Scientist: The target is a bacterial ArsR family transcriptional regulator: MMEAERAEEIREFFPEAYIKRAVKILRLLSDESRLRIMLFLAKEGSSYVTRIAESLGMNQTTLSHHLALLRATDLVTTHRDGKNIYYDINRPVWKEMGLEFFQHLKKGPDVKFLDKFIIKMME

The starting binder is a nanobody: QLQLVESGGGLVQAGGSMRLSCAASGSIIDSAIGWHRQAPGKQRELVAAILEDITDYDDSVKGRFTISRDNTKNTVYLQMNSLKVEDTAVYYCARFEITNSDLEYWGQGTQVTVSS

Here is the predicted structure of the unmutated complex.
């Protein structure tokens, strides 16, 4: 059993709010279709529903449900251009989650990951 | 076999309120639930979605509609306020398993008519 002092140190390393948010994101991305949507947007950039559906071979109604879930968790964002709604990855959210994950591994200006990699964070 | 039954529709005057219910025959804890609507001559469109405490709304209803769930009754609600004639449609609830979106279930729909 962890001592109270040790348990508090672990909680401060990764706040409970971060853990809960990360678990929700991982749970959503455990679906193959939602993962493919995220990867498509990361590679191809901002796209409207018809293009995403055609490129992934996905029914538009099913795609709309996936996009709603991804938007509700802030994994994607929307941009209106006239009557069209475009979806894209929410880069600030992904940057925030990644920075928060790697900040606790930082030694000096670099992130040392798994004792094998040095990750340089760009400005 | 999972079944979804919508109820609560009917006739309401513009500016009025109405609550729709979607009762599931089994647990909804690990499900994403959405309300869709289809007006005559239009495509079915997502209105609101809920997964646990996470909600999303179509821009046309944001601020007026509220989706919620009661896991003890396996029921999802759509509270519709400040109703407009444009909200007239058949409302359907749909369920997707969160980790396997191929398992998709739909209710039979409930009519909502908003009169001026």
């Amino acid at each position: 059993m962890m001592e109270a002092e040790r348990a508090e140190e672990i909680r401060e390393f990764f706040p409970e709010a971060y853990i809960k948010r990360a678990v929700k994101i991982l749970r959503l991305l455990s679906d193959e279709s939602r993962l493919r949507i995220m990867l498509f947007l990361a590679k191809e950039g901002s796209s409207y529903v018809t293009r995403i559906a055609e490129s992934l071979g996905m029914n538009q109604t099913t795609l709309s449900h996936h996009l709603a879930l991804l938007r509700a968790t802030d994994l994607v964002t929307t941009h209106r251009d006239g009557k069209n709604i475009y979806y894209d990855i929410n880069r600030p959210v992904w940057k925030e989650m990644g920075l928060e994950f790697f900040q606790h591994l930082k030694k000096g200006p670099d992130v040392k990951f798994l004792d094998k990699f040095i990750i340089k964070m760009m400005e | 076999q999972l079944q979804l039954v919508e109820s609560g529709g009917g006739l309401v005057q513009a500016g009025g309120s109405m609550r729709l219910s979607c009762a599931a025959s089994g647990s909804i804890i690990d499900s994403a639930i959405g309300w869709h609507r289809q007006a005559p001559g239009k495509q079915r469109e997502l209105v609101a979605a809920i997964l646990e405490d996470i909600t999303d709304y179509d821009d046309s209803v944001k601020g007026r509609f509220t989706i919620s769930r009661d896991n003890t009754k396996n029921t999802v609600y759509l509270q519709m306020n400040s109703l407009k004639v444009e909200d007239t449609a058949v409302y359907y609830c749909a369920r997707f398993e969160i980790t396997n979106s191929d398992l998709e279930y739909w209710g039979q729909g409930t009519q909502v008519t908003v009169s001026s």

How does it sit?

Colleague: These structures and binding effects are model predictions, so experiments might show something different. Numbering is sequential along each chain, with no antibody scheme.

The site is mostly helical. In the binder's CDR2, E52, D53 and D56 form salt bridges with target R27, K24 and R71, respectively. In CDR3, F96 rests against target H65, and S101 hydrogen-bonds to target D31 and H66.

Scientist: Taking that binder as the parent sequence, what does F96→L/T99→S/E104→P do in CDR3?

Colleague: Predicted binding is weaker. The swaps remove the ring against target H65 and the glutamate bonded to target T62, and proline may constrain the loop. No reliable pose emerges to show which matters.

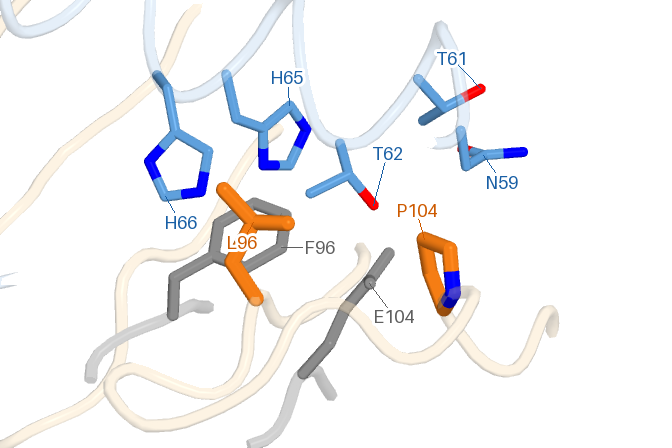
F96→L/E104→P near target T62 and H65, with old side chains gray, new ones orange and target residues blue. The close-ups each come from a single predicted structure, whose polar contacts are dashed; the text goes by what most predictions agree on, which may be fewer bonds.

Scientist: What about I54→W/I98→S?

Colleague: That variant is predicted to bind worse. Binder I54 lies against target K24, A72 and T73, where tryptophan may be too large. Binder I98 bonds to target R34 through its backbone, as serine also could, but the new geometry is uncertain.

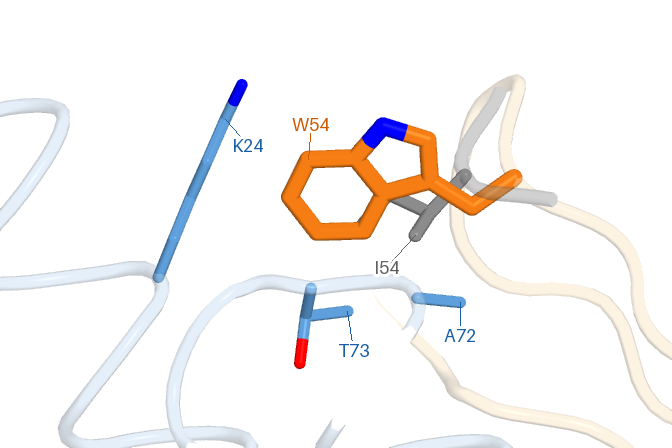
I54→W beside target K24, A72 and T73.

Scientist: And D56→L in CDR2?

Colleague: It is expected to reduce affinity. The aspartate fits against target A68, R71 and A72. Leucine's placement is unclear, but it cannot keep the salt bridge to R71.

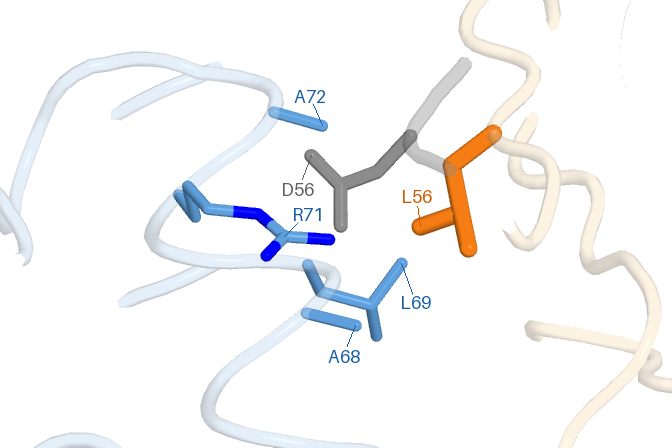
D56→L beside target A68, R71 and A72.

Scientist: How does D56→Y compare with the parent sequence?

Colleague: Predicted binding is weaker here too. There is no dependable structure, but tyrosine also gives up the charge and adds bulk, and either could hurt.

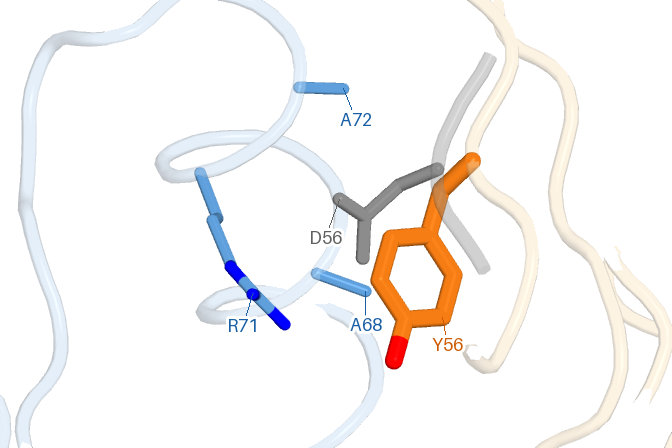
D56→Y with target A68, R71 and A72.

Scientist: What happens with D53→Q/D56→E/S101→A?

Colleague: The combination is predicted to be deleterious. Glutamine loses the charge facing target K24, glutamate lengthens the acid facing R71, and alanine removes the hydroxyl bonding to D31 and H66. With the pose unresolved, any could be responsible.

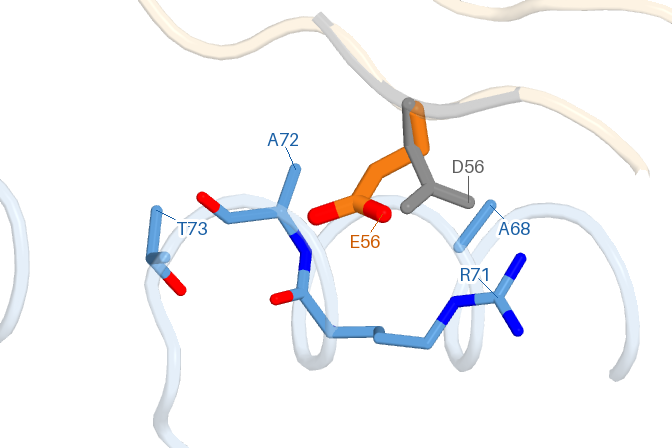
D56→E, overlaid on the parent's pose, near target A68 and R71.

Scientist: And A32→S in CDR1?

Colleague: Predicted binding is stronger, and this becomes the parent sequence. Alanine only grazes target L69, whereas serine's small hydroxyl bonds to target H65, plausibly explaining the gain. Elsewhere, binder R44 meets target T61, and binder L51 eases away from L69.

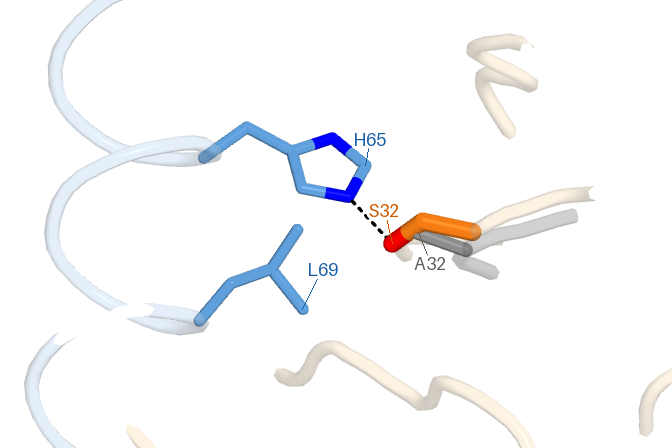
A32→S beside target H65 and L69.

Scientist: From there, what does S32→L/D56→F/S101→R do?

Colleague: It is predicted to bind far worse. The variant cannot be placed reliably, but it trades three small polar groups for bulky ones, probably disrupting their bonds to target H65, R71, D31 and H66.

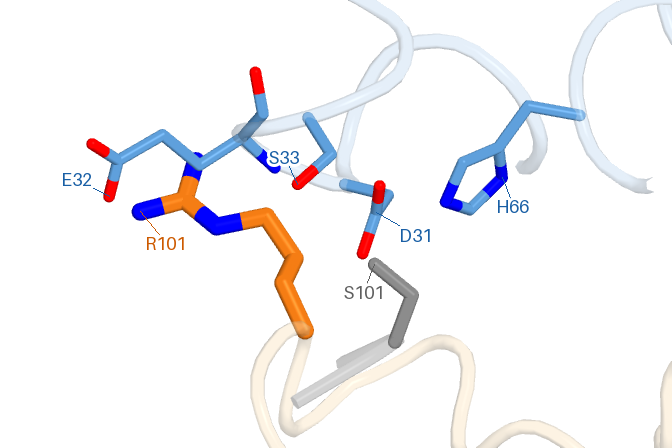
S101→R, overlaid on the parent's pose, near target D31 and H66.

Scientist: What about L51→W in CDR2?

Colleague: It is expected to reduce affinity sharply. Leucine only brushes target L28 and L69, so lost contacts explain little. The larger ring may not fit in this setting, though its position is uncertain.

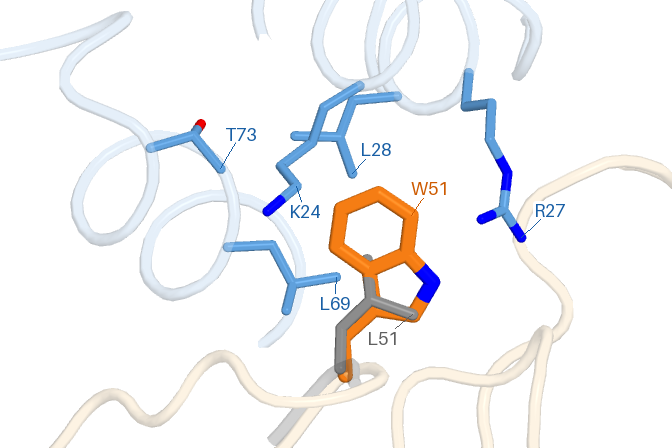
L51→W, overlaid on the parent's pose, near target L28 and L69.

Scientist: And F96→R/T99→N/S101→D?

Colleague: That is predicted to be about neutral, so the parent sequence stays. Arginine still lies against target H65 and bonds to T62, while asparagine adds bonds around target S30 to E32. Aspartate bonds to target S33 and H66 but sits near the like-charged D31, which may offset the gains.

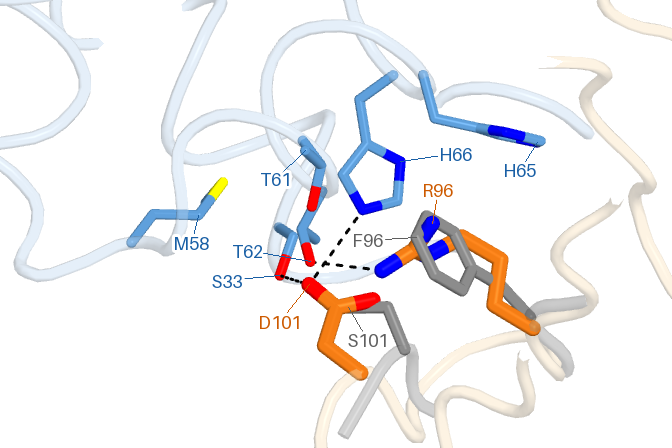
S101→D/F96→R near target S33, T62 and H66, with the parent overlaid on the new pose.

Scientist: How does I33→V/I54→F fare?

Colleague: It is predicted to stabilize the complex, and both swaps carry forward. Binder residue 33 still just skims target H65, and phenylalanine keeps isoleucine's contacts with target K24, A72 and T73. The ring may cover that patch better, but neither swap is seen alone.

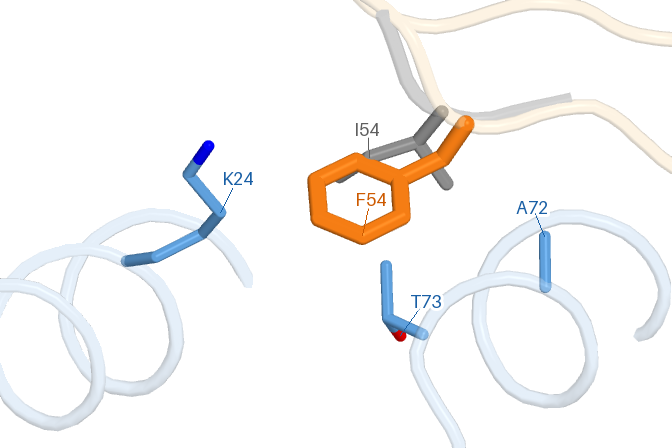
I54→F against target K24, A72 and T73.

Scientist: What does L51→W do on this parent sequence?

Colleague: Predicted binding is much weaker. Leucine now rests against target L28, and tryptophan may disturb that fit, although no trustworthy pose shows how.

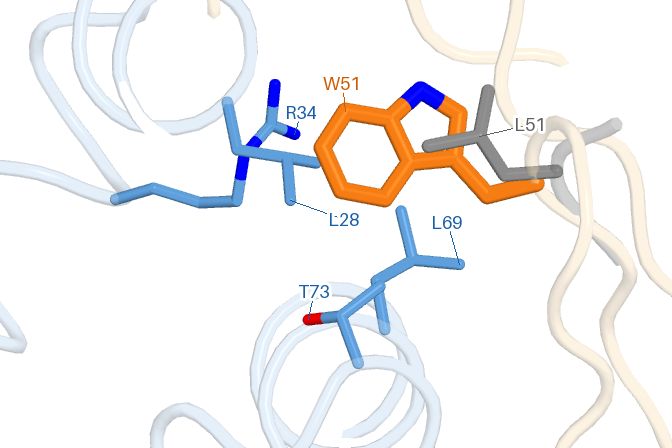
L51→W, overlaid on the parent's pose, near target L28, L69 and T73.

Scientist: And T99→S alone?

Colleague: Predicted binding is essentially unchanged, and the swap is not kept. Threonine makes only glancing contacts, while serine bonds to target S30. An extra hydrogen bond may gain little when it replaces one to water.

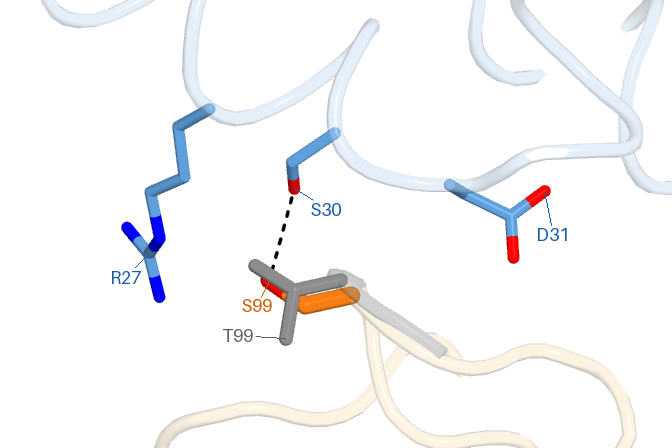
T99→S near target R27, S30 and D31.

Scientist: What about D30→Y/G34→H in CDR1?

Colleague: The pair is predicted to destabilize the complex greatly. Tyrosine forfeits a salt bridge to target R27, and histidine adds bulk where glycine lies near target H65. Crowding is only a guess, since the arrangement is unresolved.

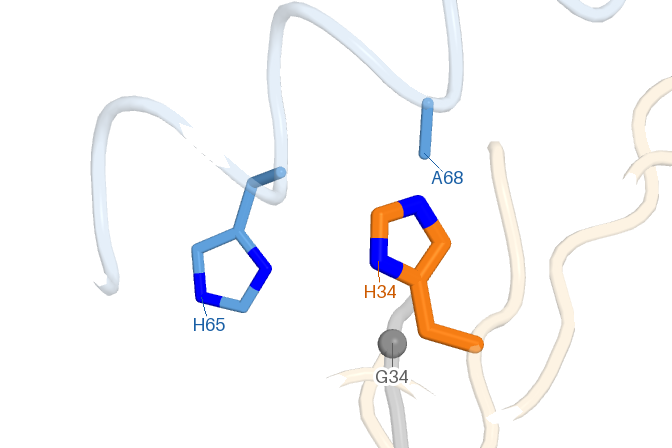
G34→H near target H65 and A68.

Scientist: And F96→E/S101→K?

Colleague: This variant is predicted to bind much worse. Glutamate gains a salt bridge to target R34, but approaches the negative D31 and loses the ring's packing against H65, H66 and L69. Lysine lacks serine's bonds to target D31, and binder I98 loses its backbone bond to R34. Those costs seem to outweigh the new bridge.

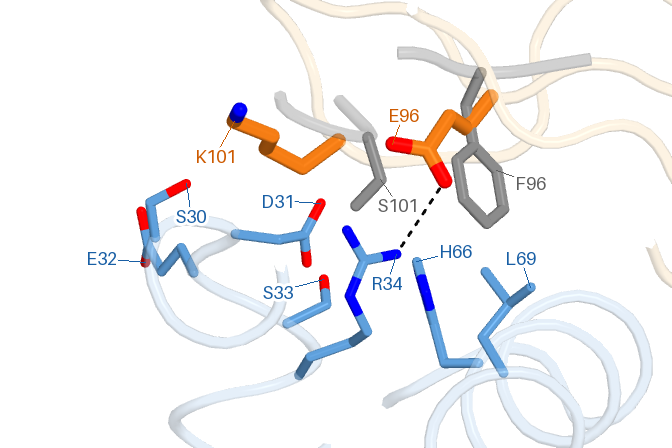
F96→E/S101→K among target D31, R34 and H66.

Scientist: What comes of V33→Y/S101→L/E104→Y?

Colleague: It is predicted to be strongly deleterious. Binder Y33 hardly reaches the target, while Y104 gains contacts with target T62 and H65. Leucine touches target S33 but gives up the bonds to D31 and H66, and binder D30 loses its salt bridge. The lost polar contacts probably dominate.

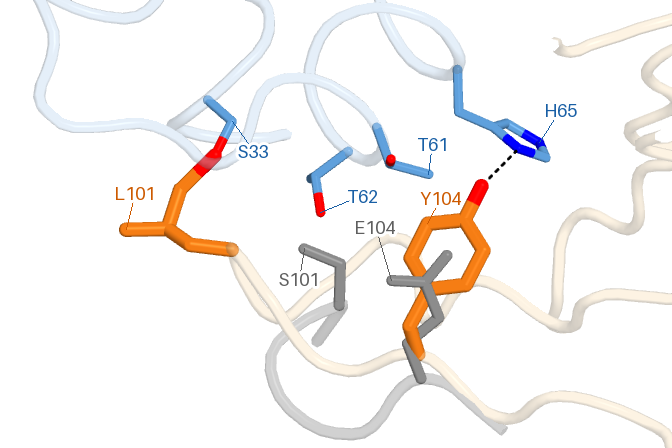
S101→L/E104→Y near target S33, T62 and H65, with the parent overlaid on the new pose.

Scientist: And G34→Y/I98→Y/S101→L?

Colleague: Predicted binding is far weaker. Leucine again removes the hydroxyl serving target D31 and H66, and the tyrosines might crowd target H65 and R34. Without a credible pose, the cause stays open.

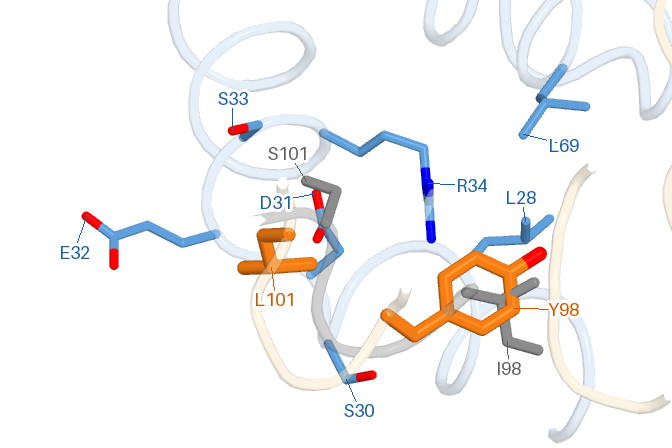
S101→L/I98→Y, overlaid on the parent's pose, near target D31, S33 and R34.

Scientist: What does L51→W/F96→R/T99→S do?

Colleague: It is expected to enhance affinity, and all three swaps are kept. Where leucine meets target L28, tryptophan spreads across K24, R27, L28 and T73. Arginine trades phenylalanine's broader packing for a hydrogen bond and contact with target H65, and serine bonds to target S30. Alone, L51→W is predicted to be strongly deleterious and T99→S neutral, so the swaps appear to depend on one another. The contacts do not explain how.

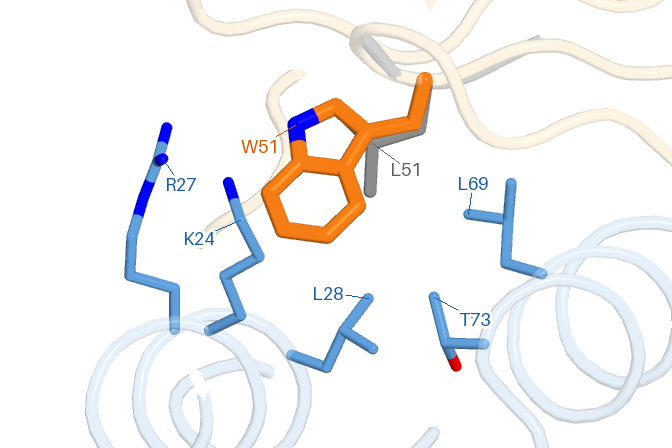
L51→W among target K24, R27, L28 and T73.

Scientist: Which design is best overall?

Colleague: The one carrying A32→S/I33→V/L51→W/I54→F/F96→R/T99→S: QLQLVESGGGLVQAGGSMRLSCAASGSIIDSSVGWHRQAPGKQRELVAAIWEDFTDYDDSVKGRFTISRDNTKNTVYLQMNSLKVEDTAVYYCARREISNSDLEYWGQGTQVTVSS

It is predicted to bind far better than the start, with moderate confidence in its modelled interface.

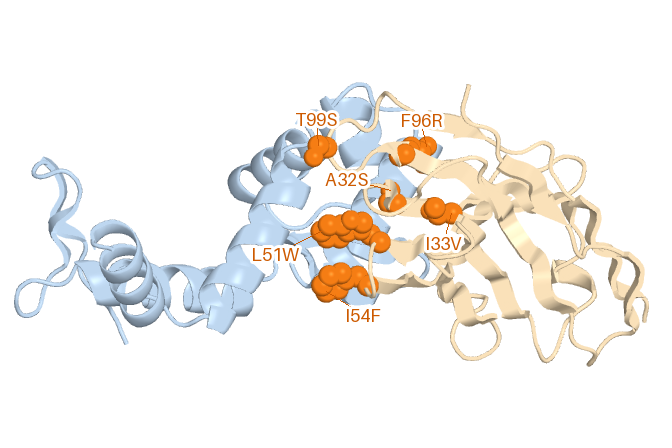
The whole final complex, with the target pale blue, the binder pale orange and changed side chains as orange spheres.

Scientist: So what does this target want from a binder?

Colleague: The predictions favor acids facing its basic residues: binder D30 and E52 toward target R27 and its surroundings, and D56 toward target R71. They favor small hydroxyls at its polar patch, with binder S32 reaching target H65, and S101 reaching target D31 and H66. Binder I98 adds a backbone bond to target R34, and position 96 suits phenylalanine or arginine lying against H65.

Aromatic rings at binder 51 and 54 cover the patch around target K24 and T73, though W51 is favored only alongside R96 and S99. The predictions argue against leucine or tyrosine at binder 56. They also disfavor bulk at 34 or 101 and an acid at 96, although that evidence comes only from combined swaps.